The starting design was an antibody Fv against the cell division inhibitor SepF from an unclassified Spiroplasma, and it sat mainly on the target's helices. All structures and binding effects here were computed with a model, and none was measured.

Target: MENLETFDIDRINHFIPKEYNDVKNMAVTLKKFKTISINFSDLSSKDKIRVLDFMMGVMYALNGTYNKITKNIYVIEL

Starting design: VH: QVQLQQSGTELMRPGASVKISCKAFGYTFTDFVMNWMKQRPGQGLDWIGYIDPEDGETTNNRKFKGKATLTVDRSSSTAYMELSSLTSEDSAVYYCARTMEDTLIPLYWGQGTLVTVSA VL: DIVLTQSPTYLAVSLGQRATISCRASESVSLLEVTFLHWYQQKPGQPPKLLIYRGAILASGIPARFSGSGSRTDFTLTINPVETDDVATYYCQQNFTVQLTFGSGTKLEIK

Residues were numbered sequentially along each chain, with HC marking the antibody's heavy chain and LC its light chain. HC Leu104, LC Arg54 and LC Asn95 converged on target Asp53, while LC Leu31, Leu32, Val34 and Phe36 surrounded target Phe54. HC Asp102 reached target Tyr66 and Tyr74, and an acidic CDR-H2 loop lay by target Ser45, Lys46 and Lys71.

The first candidate, LC Val98Gly, was predicted to stabilize the complex. The valine in CDR-L3 had packed against target Arg50; glycine hardly reached it, and HC Glu57 gained a hydrogen bond to target Ser45. Removing the branched side chain may have let the loops settle differently. This became the current lead.

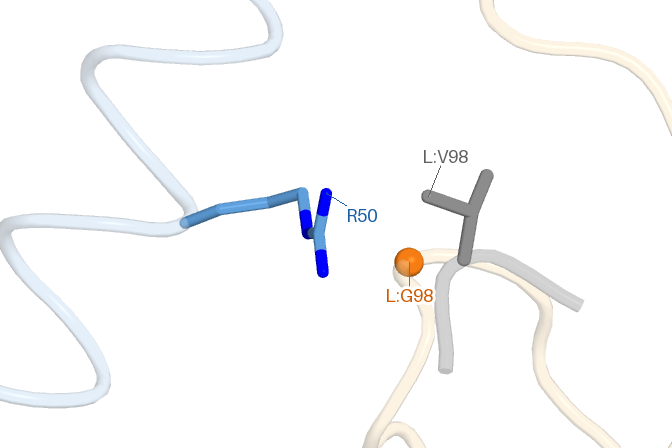
LC Val98Gly beside target Arg50, with the old side chain in gray, the new one in orange and target residues in blue. Each close-up shows one of several predicted models, with close polar atoms joined by dashes; the discussion ignores those that don't recur across predictions.

HC Glu57Gln together with LC Val34Met was predicted to be strongly deleterious. The glutamate had hydrogen-bonded to target Ser45, and the valine had rested on target Phe54, Gly57 and Val58. The model could not place this variant reliably, and neither mutation could be singled out. The current lead stayed.

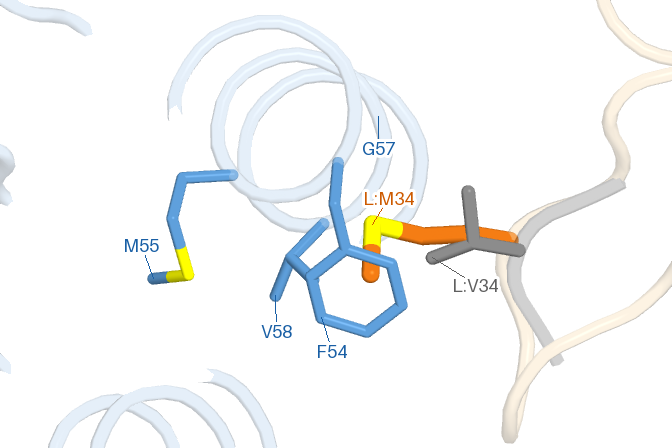
LC Val34Met, laid onto the earlier pose, with target Phe54, Met55, Gly57 and Val58.

Pairing HC Thr58Glu with LC Leu31Arg was predicted to destabilize the complex severely. The threonine had only grazed target Lys46, while the leucine had lain against target Lys24 and Phe54. Arginine near that lysine could be repulsive, but with two mutations and no dependable pose, this remained a guess. Both were dropped.

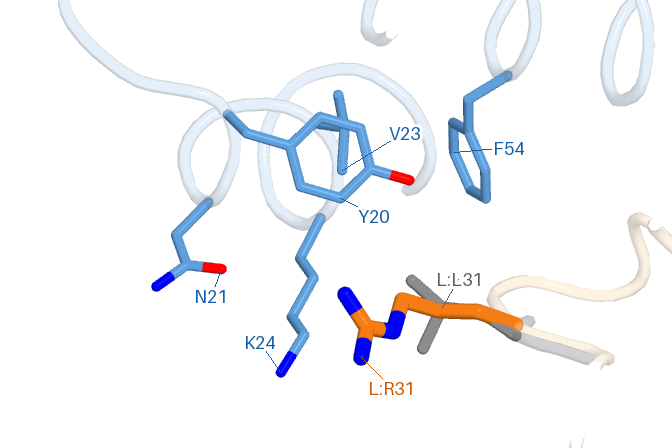
LC Leu31Arg, laid onto the earlier pose, near target Tyr20, Lys24 and Phe54.

For HC Ile105Arg, the prediction was a large destabilization. The isoleucine had made only marginal contact with target Asp53, and although arginine might seem a natural partner for an aspartate, no trustworthy pose emerged. Perhaps the isoleucine helped shape CDR-H3. It was retained.

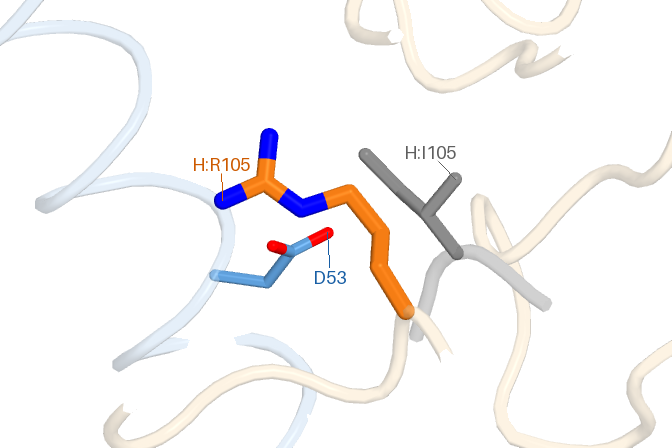
HC Ile105Arg with target Asp53.

LC Asn95Gln was predicted to be highly deleterious. Asparagine had hydrogen-bonded to target Asp53, whereas glutamine bonded to target Asn67 and Lys68, suggesting a shifted pose. HC Asp55 and Glu57 lost their bonds to target Ser45, and LC Leu31 left target Lys24. One extra methylene apparently spoiled the fit, and asparagine stayed.

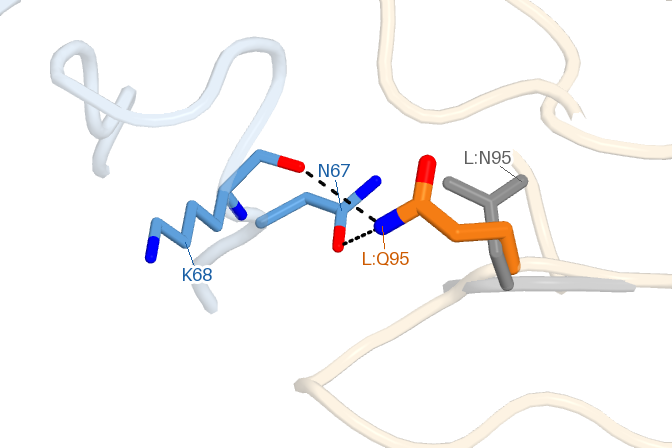
LC Asn95Gln with target Asn67 and Lys68, the old binder laid onto the new pose.

Next came LC Tyr53Phe, a framework mutation, which was predicted to be beneficial. Tyrosine had held no lasting contact, but phenylalanine packed against target Tyr60, as did LC Ile57. HC Thr103 picked up target Met56 as LC Arg54 let it go, and the LC Leu32 backbone bonded to target Lys31. Shedding the hydroxyl probably let the ring approach Tyr60. This candidate became the current lead.

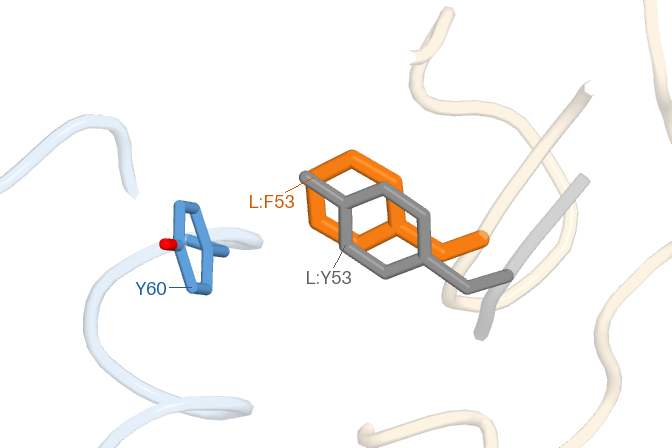
LC Tyr53Phe with target Tyr60.

The combination of HC Asp52Ile and HC Glu101Gln was predicted to stabilize the complex. The aspartate had by then been scarcely touching target Ser45; isoleucine packed on both Ser45 and Lys46, and HC Val33 packed on target Ile49. Glutamine gave up a salt bridge to target Lys68 and only brushed target Tyr66, while HC Glu57 lost a bond to Ser45. Better packing may have outweighed these losses, though neither mutation was tested alone. Both entered the current lead.

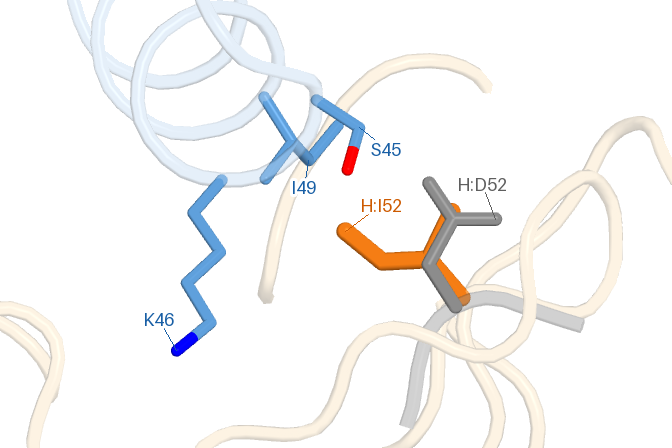
HC Asp52Ile with target Ser45, Lys46 and Ile49.

LC Val34Leu with LC Gly98Pro was predicted to be neutral. Leucine kept target Phe54 and Val58 but lost Gly57, proline restored packing on target Arg50, and LC Arg54 stopped packing on target Asp53. These changes may have offset one another, and the pair was not adopted.

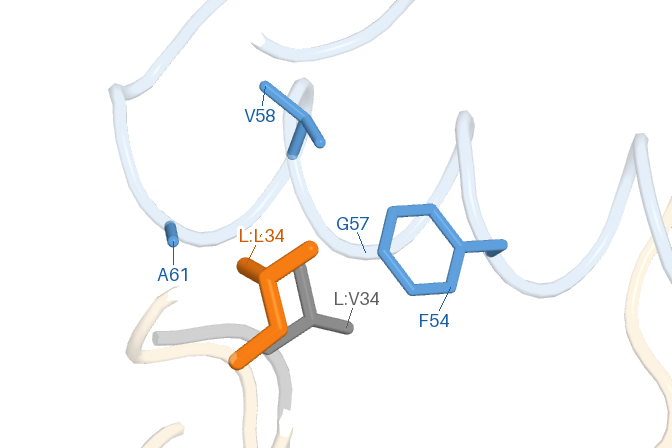
LC Val34Leu with target Phe54, Gly57, Val58 and Ala61.

HC Thr59Gln was predicted to leave stability essentially unchanged. Both side chains merely skimmed target Lys46, so the longer amide seemed to find nothing new to hold. Threonine remained.

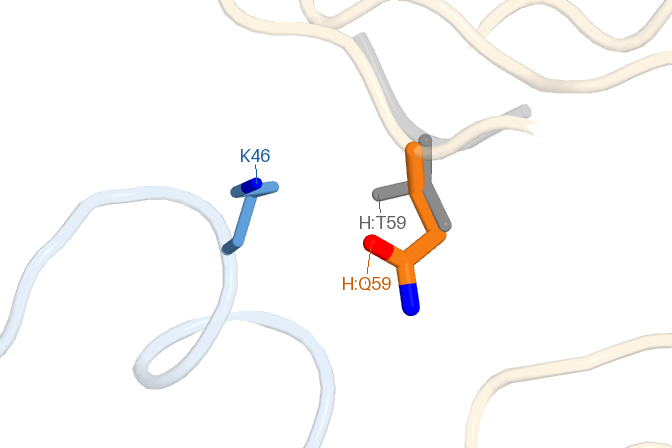
HC Thr59Gln with target Lys46.

With LC Val34Ile, the predicted effect was neutral. Isoleucine covered the same target Phe54, Gly57 and Val58, as one might expect of a similarly branched hydrophobe, while HC Glu54 lost its packing on target Lys71. The current lead kept valine.

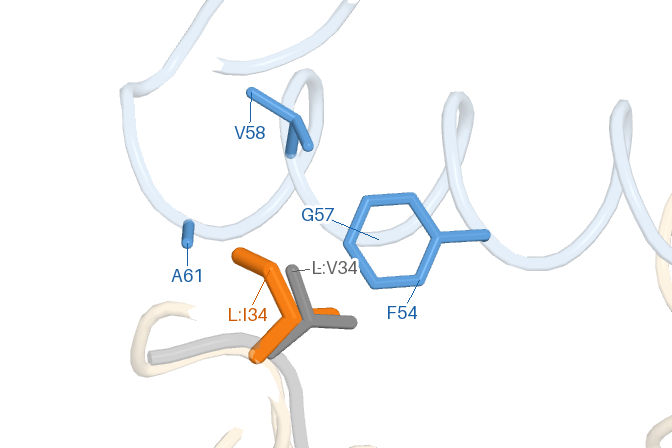
LC Val34Ile with target Phe54, Gly57, Val58 and Ala61.

The bulkier LC Val34Trp was predicted neither to stabilize nor to destabilize the complex appreciably. Tryptophan kept target Phe54 and Val58, trading Gly57 for Lys31 and Leu62. LC Glu33 gained a salt bridge to target Lys31, but LC Leu32 lost its hold on Lys31 and Phe54. The loop apparently made room by exchanging contacts, and the mutation was left behind.

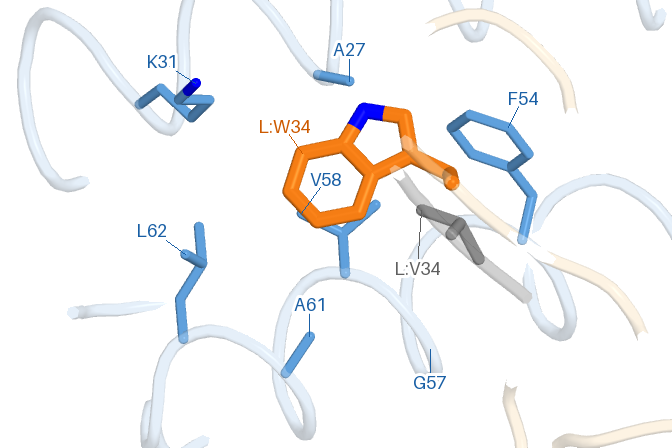
LC Val34Trp with target Lys31, Phe54, Val58 and Leu62.

HC Asp55Gln plus LC Phe53Val was predicted to be deleterious. Glutamine preserved the hydrogen bond to target Ser45, but valine no longer reached target Tyr60, and HC Met100 lost that residue too. Uncovering Tyr60 was a plausible cause, although the lost charge on the HC could also have mattered. The current lead was unchanged.

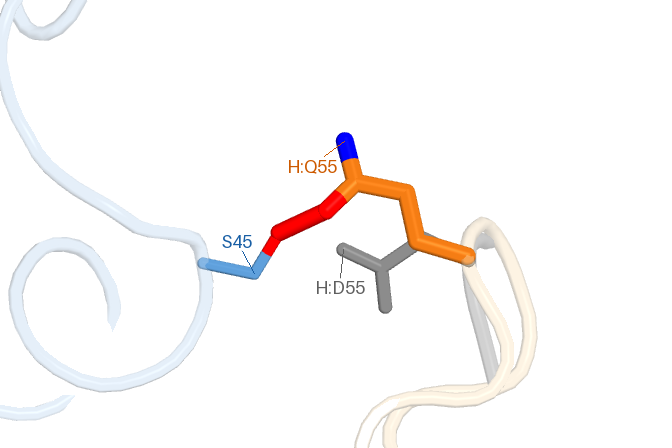
HC Asp55Gln with target Ser45.

A neutral effect was predicted for HC Leu104Met. Methionine gave up target Arg50 but kept the packing on target Ile49 and Asp53, along with the backbone hydrogen bond to Asp53. Another flexible hydrophobe thus seemed adequate here, though leucine stayed.

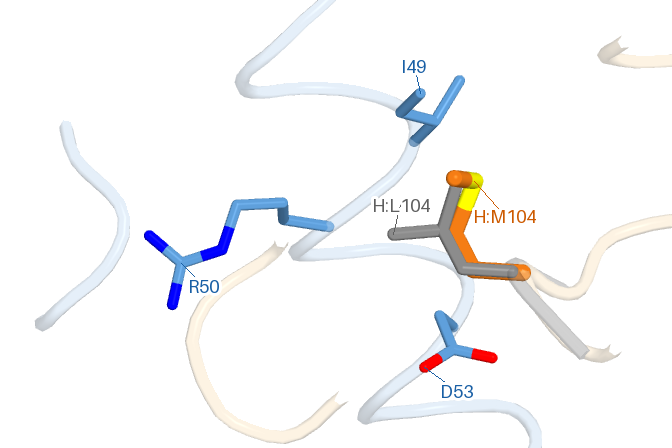
HC Leu104Met with target Ile49, Arg50 and Asp53.

LC Phe53Gln was predicted to be neutral. Glutamine packed on target Tyr60 just as phenylalanine had. Set beside the tyrosine and valine, which both missed it, this suggested that making the contact mattered more than having an aromatic ring. Phenylalanine was kept.

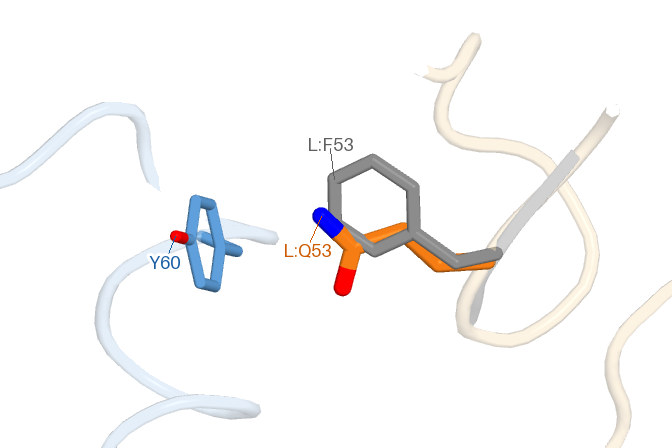
LC Phe53Gln with target Tyr60.

HC Glu54Pro made no real difference to the predicted stability. Glutamate had packed against target Lys71 and formed a salt bridge with it, while proline had no persistent contact. That ion pair, on a target loop and probably exposed to water, seemed to contribute little. The mutation was not carried forward.

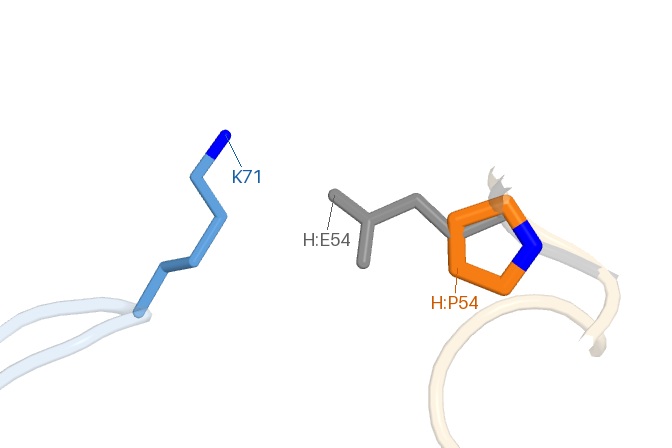
HC Glu54Pro with target Lys71.

Together, HC Glu54Trp and HC Asp55Leu were predicted to destabilize the complex greatly. Tryptophan lost target Lys71, leucine replaced the hydrogen bond to target Ser45 with simple packing, and HC Ile52 came off target Lys46. Since proline had shed the salt bridge harmlessly, the likelier causes were the lost hydrogen bond or the added hydrophobic bulk. Neither mutation was kept.

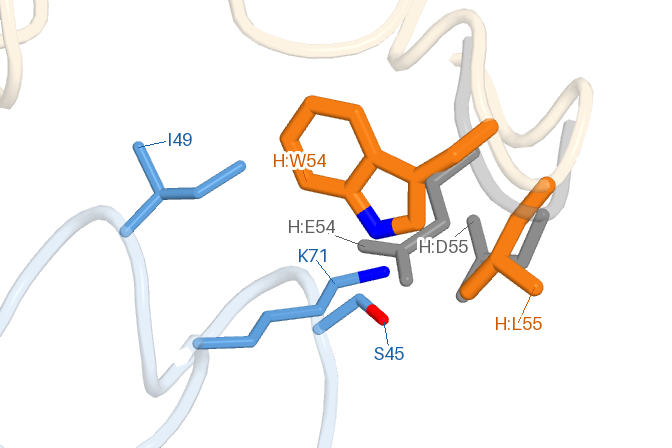
HC Glu54Trp and HC Asp55Leu with target Ser45, Ile49 and Lys71.

For LC Leu31Phe, the prediction was neutral. Leucine had been packing on target Phe54, and the larger ring reached target Lys24 as well. The extra contact brought no evident gain, so leucine remained.

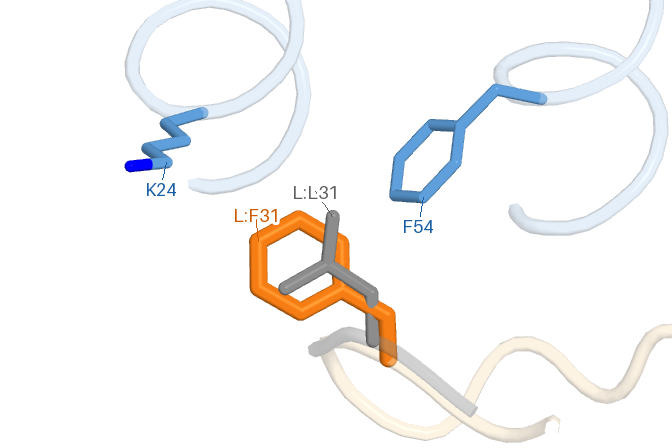
LC Leu31Phe with target Lys24 and Phe54.

LC Phe96Lys combined with LC Thr97Asp was predicted to be neutral overall. Both original residues had only glanced off target Arg50. Lysine made no stable contact, while aspartate formed a salt bridge with Arg50, whose benefit may have been small or canceled by the neighboring positive charge. The current lead stood.

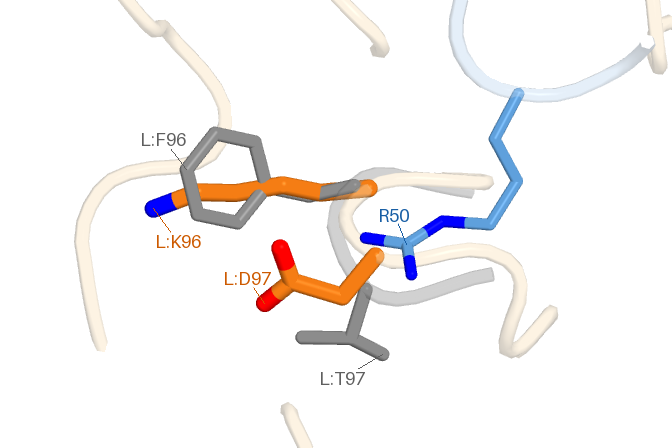
LC Thr97Asp and LC Phe96Lys with target Arg50.

The best design overall therefore carried LC Val98Gly, LC Tyr53Phe, HC Asp52Ile and HC Glu101Gln. It was predicted to form a far more stable complex than the start, with a confidently modelled interface.

Final design: VH: QVQLQQSGTELMRPGASVKISCKAFGYTFTDFVMNWMKQRPGQGLDWIGYIIPEDGETTNNRKFKGKATLTVDRSSSTAYMELSSLTSEDSAVYYCARTMQDTLIPLYWGQGTLVTVSA VL: DIVLTQSPTYLAVSLGQRATISCRASESVSLLEVTFLHWYQQKPGQPPKLLIFRGAILASGIPARFSGSGSRTDFTLTINPVETDDVATYYCQQNFTGQLTFGSGTKLEIK

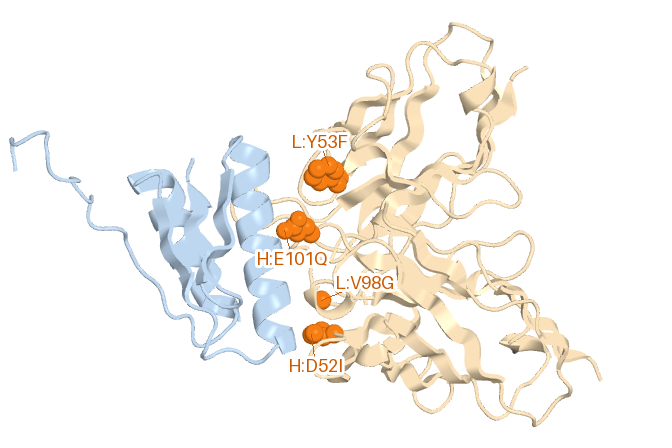
The whole final complex, with the target in pale blue, the binder in pale orange and side chains that differ from the start as orange spheres.

So what did this target want? The predictions favored a polar center around target Asp53, served by a short amide at LC Asn95, a positive charge at LC Arg54 and the backbone of HC Leu104, where methionine also worked. Beside it, they favored hydrophobic cover for target Phe54, with some freedom of size at LC positions 31 and 34, and a side chain at LC position 53 that reached target Tyr60, either phenylalanine or glutamine. HC Asp102, never varied, kept its hydrogen bonds to target Tyr66 and Tyr74.

Near target Ser45 and Lys46, the favored design had a branched hydrophobe at HC position 52, introduced alongside an uncharged Gln101, and a hydrogen-bonding residue at HC position 55. Glycine was preferred to valine at LC position 98. Salt bridges to target Lys68 and Lys71 appeared dispensable, and a new one to Arg50 brought no net gain. The predictions argued against lengthening LC Asn95, putting arginine at HC position 105, or making HC positions 54 and 55 both bulky and hydrophobic. They also disfavored HC Glu57Gln with LC Val34Met, HC Thr58Glu with LC Leu31Arg, and HC Asp55Gln with LC Phe53Val, though only as pairs.